The target was a VOC domain-containing protein, named for the vicinal oxygen chelate family, and the sequence used here may be just one domain of it. Its binding site combined strands, loops and short helices, and was rich in aromatic side chains.

Target sequence: MKNRVTGIGGLFFKSDDPKAAKEWYKKHLGFNTDDYGSTFWWQNKEGNDCSTQWSPFTKDTSYFEPSKKDFMFNYRVENLVELLAELEKEGVTIVGEMQEFEYGKFGWILDNEGNKIELWEPIDAAFK

The binder began as this nanobody: EVQLVESGGGLVQAGGSLRLSCVASGITISDNTMAWYRQPPGNERDWVATILPFGKAYADSVKGRFTVSRDNAKNTLYLQMNSLEPEDTATYYCWDSTNKIWGQGTLVTVSS

Folding the sequences together gives this model.
């Protein structure tokens, strides 16, 4: 596999009040916010539109489990099926099963410190 | 016991609106990836819309007409369907992709 991770796909964190946080970032940093957070569009070296999601979550969210950390990062990948197979051979903990949707494929792993990582093979246009 | 129960289907004239509900019991659906699928008579089940913990996505055929949402306090997923067409006639199913659970379905019939 030539490249595994191609970019940041998401920055997720626990917040005391996600609505108030989104309002603060909109007011003071100019984020374009919706119900879920903010989507940042950028272009890769080939000129393709790519997205990175910024989202506050309530503190009681289960989305970061089994990690106890207050954050989870999403990394963009080119071939998730192949990557998860290689990571499993390397002894990386796979969390749950890969999920495939019309907007891409998602998988989850734990790093060496137990941080949960979301891996995303994107179809960015589905989020426009 | 774990259940997803859809409701709100029925007969509606073309151009009309319906709101479907999917009430979850035995599980909490907040921050789950939830979806609506539909099965037209005599056809395979088609994806309609998904609500993710961080966003929403829609099939091209329903963009601009349908809205997926959730009310975590009521543990309920919604599908607001506007500008309905006869081609929207189908049994609509709620799907929890995190727990891999289907609802029983609710029939929507759109008459011309």
């Amino acid at each position: 596999m030539k490249n595994r991770v191609t970019g940041i796909g998401g920055l997720f964190f626990k917040s005391d009040d996600p609505k108030a946080a989104k309002e603060w970032y909109k007011k003071h940093l100019g984020f374009n916010t919706d119900d879920y957070g903010s989507t940042f569009w950028w272009q890769n070296k080939e000129g393709n539109d790519c997205s990175t999601q910024w989202s506050p979550f309530t503190k009681d969210t289960s989305y970061f489990e089994p990690s106890k950390k207050d954050f989870m990062f999403n990394y963009r990948v080119e071939n998730l099926v192949e990557l998860l197979a290689e990571l499993e051979k390397e002894g990386v903990t796979i969390v749950g099963e890969m999920q495939e949707f019309e907007y891409g494929k998602f998988g989850w792993i734990l790093d060496n410190e137990g941080n949960k990582i979301e891996l995303w093979e994107p179809i960015d246009a589905a989020f426009k | 016991e774990v259940q997803l129960v859809e409701s709100g289907g029925g007969l509606v004239q073309a151009g009309g609106s319906l709101r479907l509900s999917c009430v979850a019991s035995g599980i909490t659906i907040s921050d789950n990836t939830m979806a609506w699928y539909r099965q037209p008579p005599g056809n395979e089940r088609d994806w309609v819309a998904t609500i993710l913990p961080f966003g929403k996505a829609y099939a091209d055929s329903v963009k601009g007409r349908f809205t997926v949402s959730r009310d975590n306090a009521k543990n309920t997923l919604y599908l607001q369907m506007n500008s309905l067409e006869p081609e929207d006639t189908a049994t609509y199913y709620c799907w929890d992709s995190t727990n891999k659970i289907w609802g029983q379905g609710t029939l929507v019939t759109v008459s011309s």

Residues are numbered sequentially along each chain, without an antibody numbering scheme. No experiments stand behind these structures or binding outcomes; all are predictions.

At the start, the binder's CDR2 loop lay against target residues including Phe12, Tyr36, Tyr63, Tyr103 and Phe127, while CDR1 and CDR3 both reached target Phe101. Each variant made one swap in the template, meaning the best design so far, and was compared with it.

Predicted affinity went down when Gly55 in the binder's CDR2 was swapped to Ile. Glycine had only grazed target Tyr36, and with isoleucine the binder could not be placed reliably. A branched side chain may have crowded the site or strained the loop.

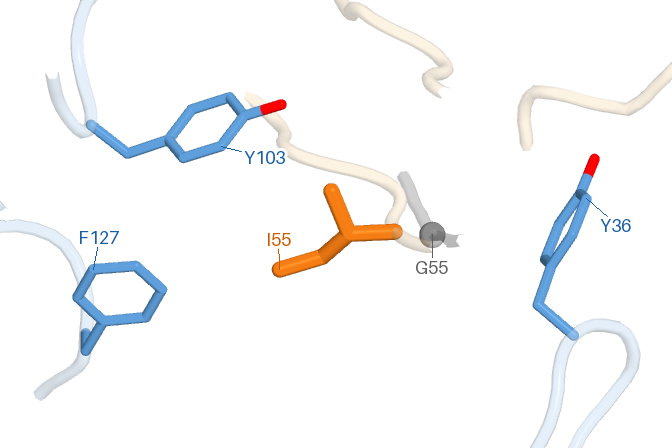
Gly55 to Ile near target Tyr36, Tyr103 and Phe127, with the old residue in gray, the new one in orange and the target's residues in blue. Throughout, dashed lines are the polar contacts of just the one model drawn; a bond that most other predictions lack is treated as absent in the text.

The modeled complex suggested that Leu52 to Ile, also in CDR2, left binding about the same. Isoleucine kept leucine's packing against target Tyr103 and Phe127 and added Phe101. Binder Lys56 gained a backbone hydrogen bond to target Tyr103, but binder Trp47, Phe54 and Ser97 lost some packing, perhaps cancelling the gains. Leucine stayed.

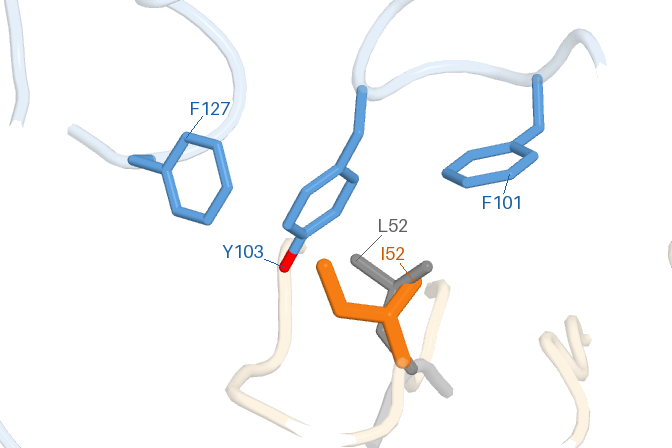
Leu52 to Ile beside target Phe101, Tyr103 and Phe127.

After Leu52 to Thr, the binder was predicted to hold more loosely. No dependable binding geometry emerged. Threonine is shorter and more polar than leucine, and probably covered the rings of target Tyr103 and Phe127 poorly.

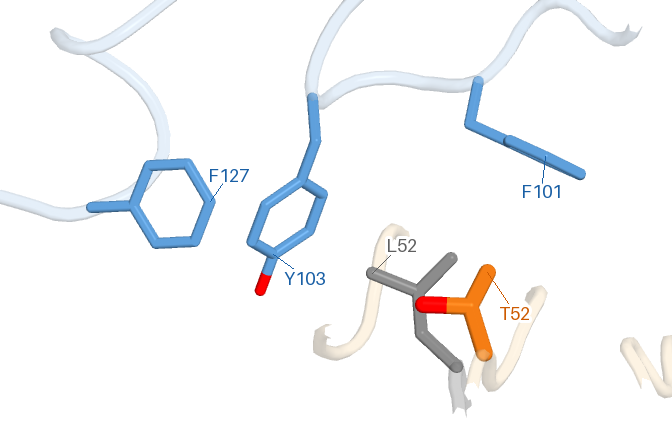
Leu52 to Thr beside target Phe101, Tyr103 and Phe127.

The Gly55 to Tyr variant's affinity was estimated to be lower than the template's. A large ring went where glycine had just brushed target Tyr36, and the binder's placement became uncertain. Having an aromatic neighbor apparently did not mean there was room to stack against it.

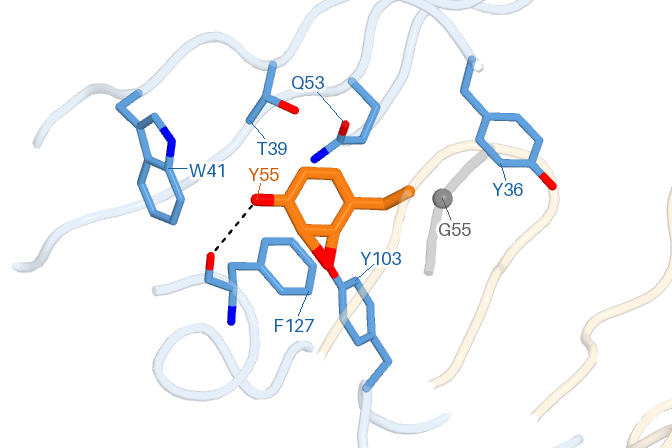
Gly55 to Tyr among target residues including Tyr36, Trp41, Gln53 and Phe127.

The computed effect of Leu52 to Phe was a reduction in binding. Leucine's fit against target Tyr103 and Phe127 gave way to a complex too uncertain to interpret. With isoleucine tolerated and threonine disfavored, the position seemed to need a hydrophobic side chain of medium size.

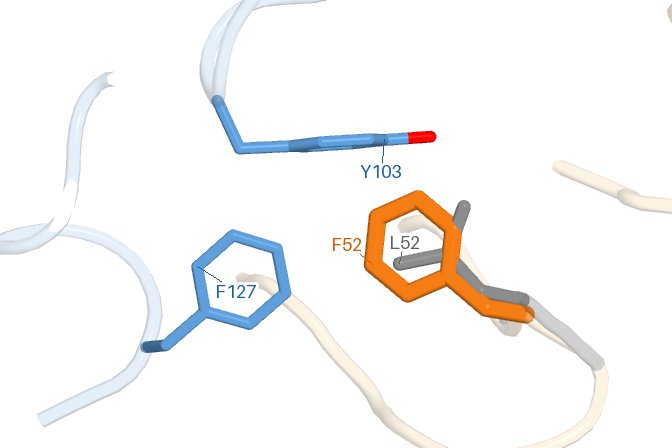
Leu52 to Phe, overlaid on the template's pose, with target Tyr103 and Phe127.

Predicted affinity fell for Phe54 to Leu in CDR2. The phenylalanine had nestled among target Phe12, Gln53, Tyr63 and Phe106, whereas the variant had no convincing docked arrangement. Leucine, smaller and lacking a flat face, may have underfilled this aromatic pocket.

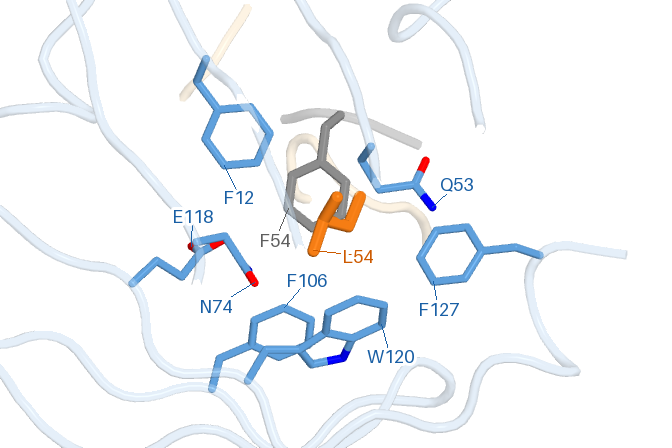
Phe54 to Leu with target residues including Phe12, Gln53, Phe106 and Trp120.

Modeling suggested that Ile51 to Asn in CDR2 tightened binding, and this variant became the template. Isoleucine had rested against target Tyr36; asparagine kept that contact and added a hydrogen bond to it. Binder Asp31 also gained packing against target Ser62, as did binder Arg70 against target Tyr36, while binder Lys100 lost its salt bridge to target Glu97. An amide suits a tyrosine neighbor, but the benefit could equally have come from these wider shifts.

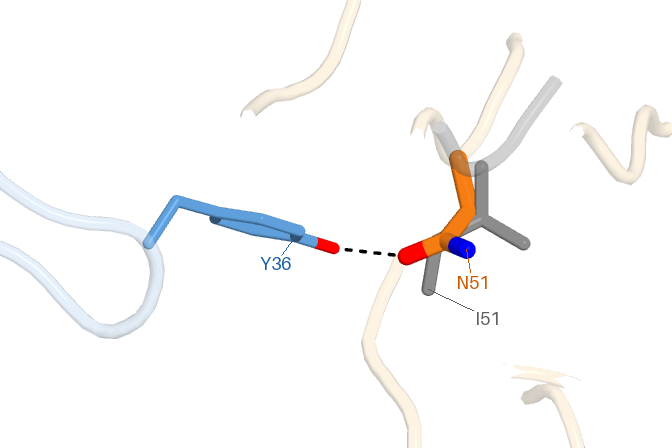
Ile51 to Asn next to target Tyr36.

With Gly55 swapped to Asp, the binder was expected to bind more loosely. Aspartate reached target Phe127, and binder Lys56 gained a salt bridge to target Asp35, but the new negative charge sat near target Asp34. Binder Asn51 and Arg70 lost their packing against target Tyr36, and binder Tyr58 lost a backbone hydrogen bond to target Ala126. Repulsion may have contributed, though setbacks with three such different side chains pointed to a need for glycine's small size or flexibility.

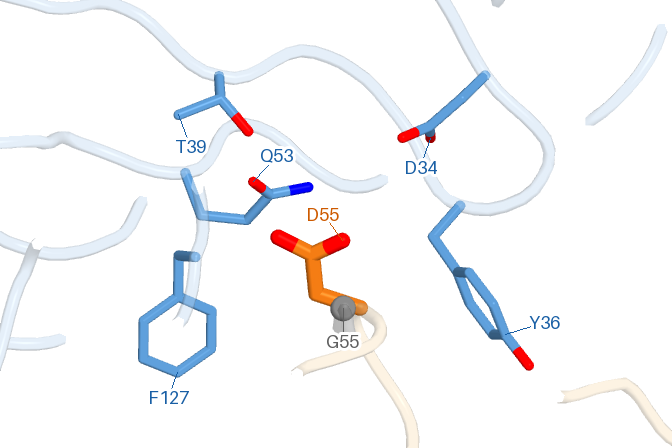
Gly55 to Asp with target residues including Asp34, Tyr36 and Phe127.

Affinity for Thr33 to Pro, in the binder's CDR1, was estimated to be close to the template's. Threonine had leaned on target Phe101, while proline only skimmed Phe101 and Tyr103. New packing between binder Phe54 and target Phe127 may have compensated. The swap was not kept.

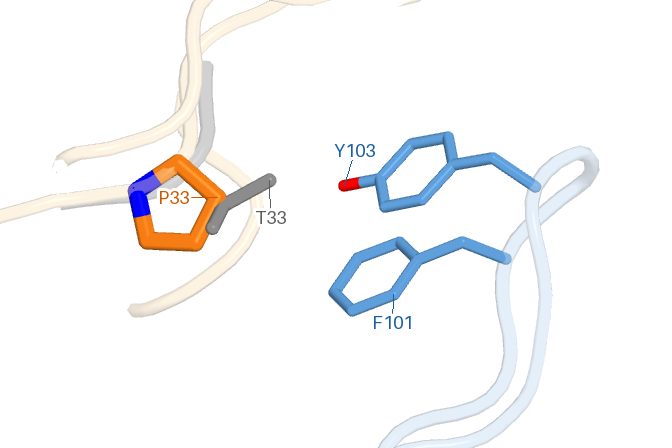
Thr33 to Pro near target Phe101 and Tyr103.

The predicted effect of Asn51 to Val was neutral, so asparagine remained. Valine still lay against target Tyr36 but gave up the hydrogen bond, and binder Asp31 and Thr33 lost some packing. That argued against the hydrogen bond alone explaining asparagine's earlier gain. Both residues are smaller than isoleucine, which may have mattered more.

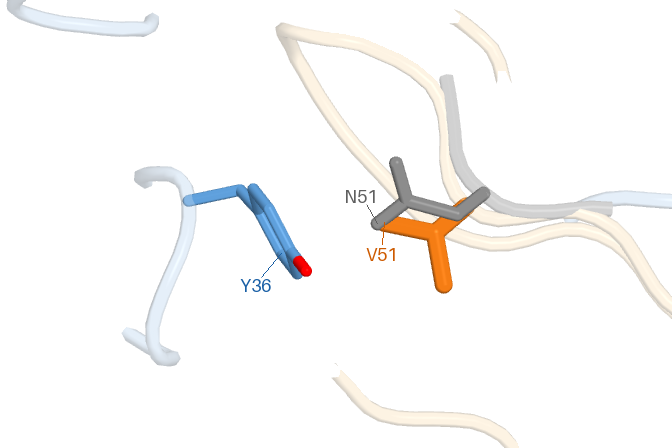
Asn51 to Val next to target Tyr36.

Predicted affinity stayed level for Thr33 to Val, and the template was unchanged. Valine has nearly threonine's shape and likewise touched target Phe101, suggesting that the threonine hydroxyl contributed little.

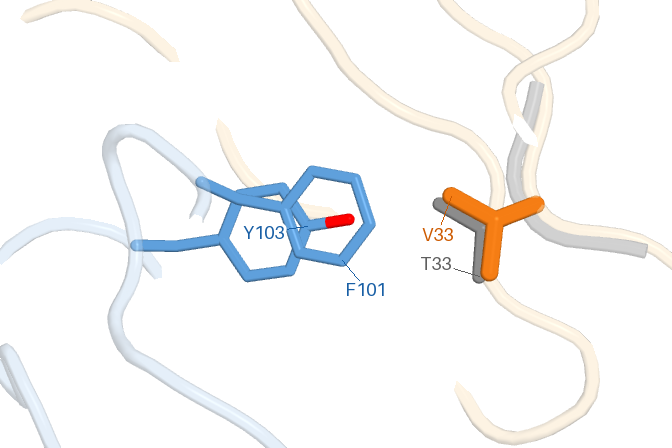
Thr33 to Val near target Phe101 and Tyr103.

The model indicated that Asp31 to Ser in CDR1 loosened binding greatly. Aspartate had sat against target Thr61 and Ser62 and hydrogen-bonded to both, including the Ser62 backbone. With serine, no trustworthy pose was found. A carboxylate can accept several hydrogen bonds at the start of a helix, a job that a short, neutral hydroxyl probably could not take over.

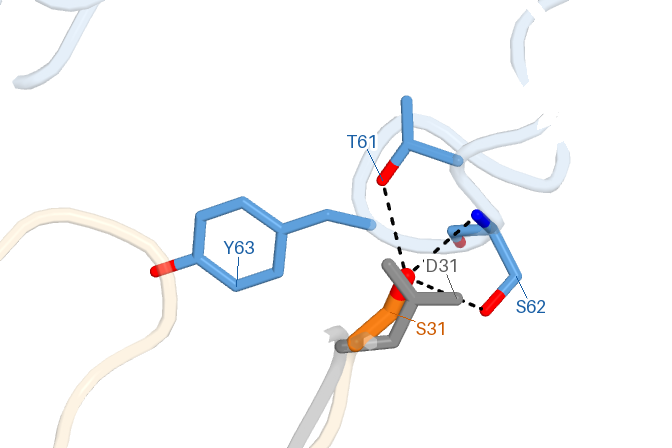
Asp31 to Ser beside target Thr61, Ser62 and Tyr63.

After Phe54 to Trp, the binder was predicted to bind tighter, and the swap joined Asn51 in the template. Tryptophan preserved the packing against target Phe12, Gln53, Tyr63 and Phe106, along with the backbone hydrogen bond to Gln53. It also reached target Trp120 and Phe127 and formed hydrogen bonds with target Tyr63 and Glu118. Binder Thr33 eased away from target Phe101, but the larger ring, with its polar nitrogen, seemed to match both the pocket's size and its chemistry.

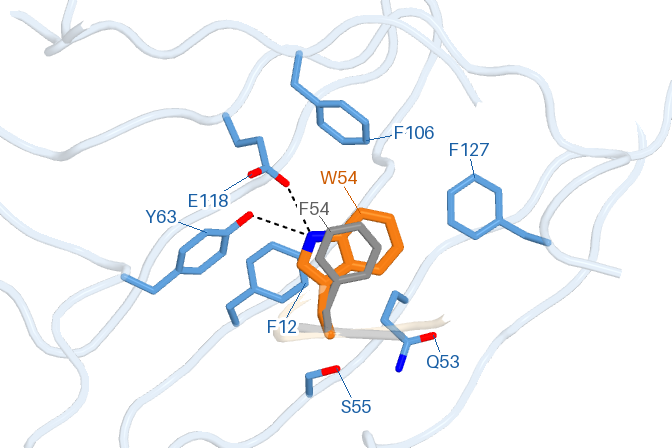
Phe54 to Trp among target residues including Phe12, Tyr63, Phe106 and Glu118.

The Tyr58 to Asp variant, altered at the end of CDR2, had an estimated affinity near the template's and was set aside. Either residue made a backbone-to-backbone hydrogen bond with target Ala126, which probably explained the tolerance. Binder Lys63 lost its packing against that alanine at no evident cost.

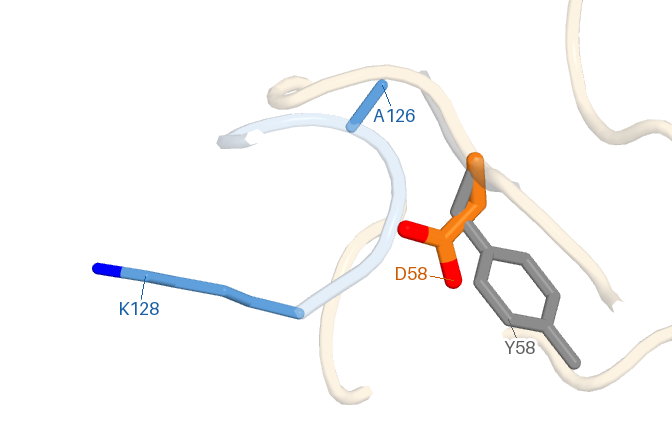
Tyr58 to Asp near target Ala126 and Lys128.

The computed effect of Thr33 to Phe was an improvement, and it was carried forward. In the template, threonine had made only glancing contact with target Phe101 and Tyr103. Phenylalanine packed against both and extended to target Tyr63, Phe106 and Trp108. It apparently filled an aromatic hollow that threonine, proline and valine were too small to span, although those last two were tested before Trp54 arrived.

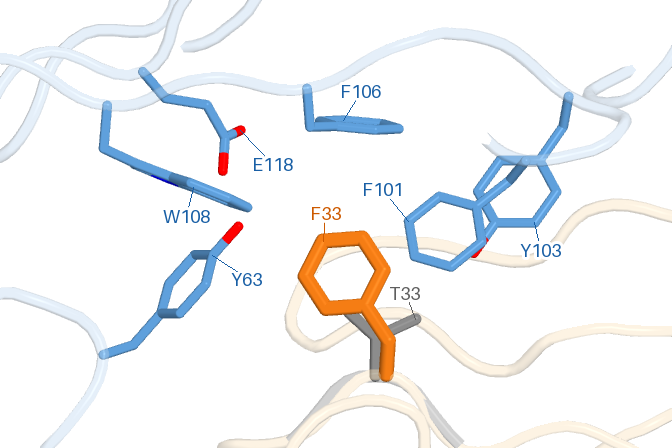
Thr33 to Phe among target residues including Tyr63, Phe101, Tyr103, Phe106 and Trp108.

Predicted affinity held steady for Thr50 to Ser at the start of CDR2. Both side chains lay against target Tyr103, so the extra methyl group appeared dispensable. The template kept threonine.

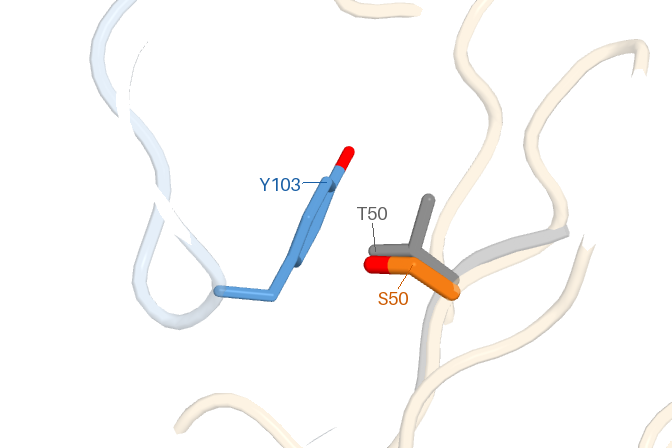
Thr50 to Ser next to target Tyr103.

The modeled complex suggested that Tyr58 to Gly made little difference to binding, and tyrosine stayed. As with aspartate, the backbone hydrogen bond to target Ala126 survived while binder Lys63 lost its packing there. Removing the whole side chain strengthened the case that this position worked through its backbone.

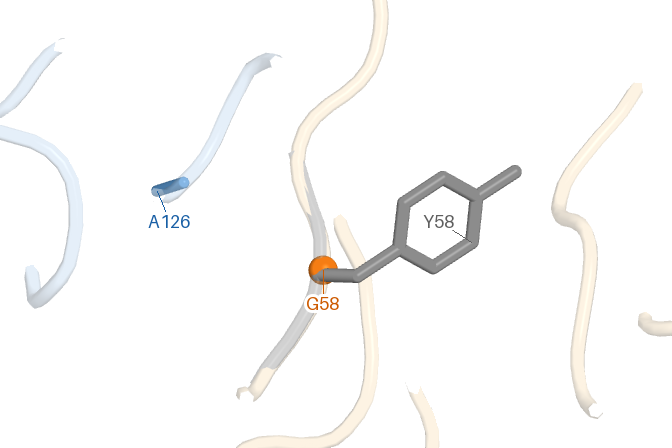
Tyr58 to Gly next to target Ala126.

After Thr98 to Ile in CDR3, the binder was expected to bind much as before. Threonine had no consistent partner, whereas isoleucine touched target Gln99. A hydrophobic contact with a flexible, polar side chain may have been worth little, and the swap was dropped.

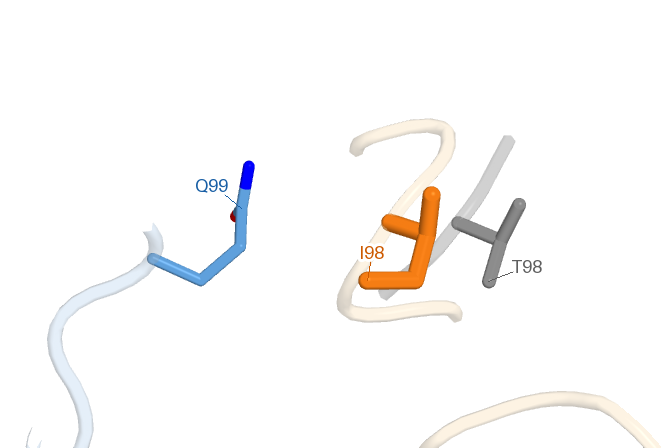
Thr98 to Ile near target Gln99.

Affinity for Ser97 to Asn, also in CDR3, was estimated to be similar to the template's. Asparagine retained serine's contact with target Phe101 and added a hydrogen bond to target Gln99. That bond may simply have replaced ones made to water. Serine was retained.

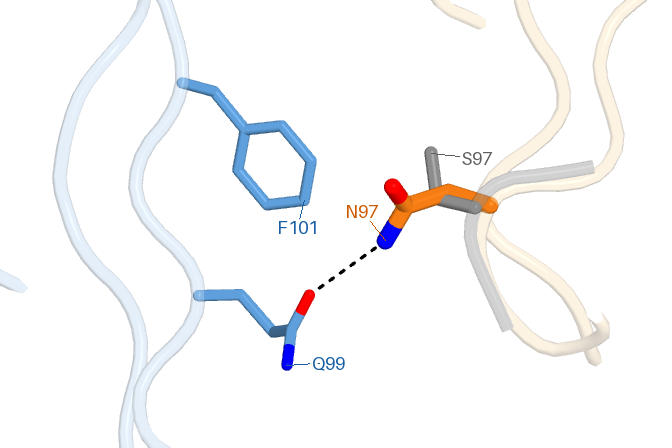
Ser97 to Asn near target Gln99 and Phe101.

The best design overall combined Ile51 to Asn, Phe54 to Trp and Thr33 to Phe. It was predicted to bind far better than the starting nanobody, and its interface was modeled with confidence.

Final sequence: EVQLVESGGGLVQAGGSLRLSCVASGITISDNFMAWYRQPPGNERDWVATNLPWGKAYADSVKGRFTVSRDNAKNTLYLQMNSLEPEDTATYYCWDSTNKIWGQGTLVTVSS

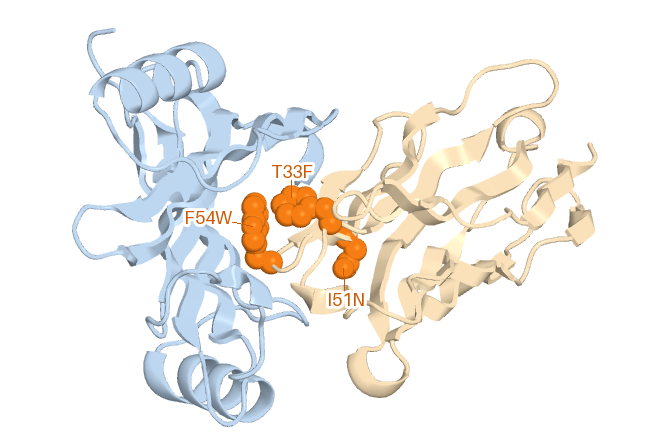
The whole final complex, with the target in pale blue, the binder in pale orange and the changed side chains Phe33, Asn51 and Trp54 as orange spheres.

For this target, the predictions favored large aromatic side chains at two binder positions: tryptophan at 54, where the pocket offered both rings and hydrogen-bond partners, and phenylalanine at 33, against the cluster around target Phe101, Tyr103 and Trp108. They also favored keeping aspartate at 31 to hold target Thr61 and Ser62, leucine or isoleucine at 52, and glycine at 55, with a compact residue such as asparagine or valine at 51 beside target Tyr36.

Binder position 58 seemed to need only its backbone, position 50 accepted serine as readily as threonine, and extra CDR3 contacts with target Gln99 brought no clear predicted gain. The swaps to avoid, by these predictions, were a bulky or acidic residue at 55, a small polar or aromatic one at 52, leucine in place of the ring at 54 and, most of all, serine in place of Asp31.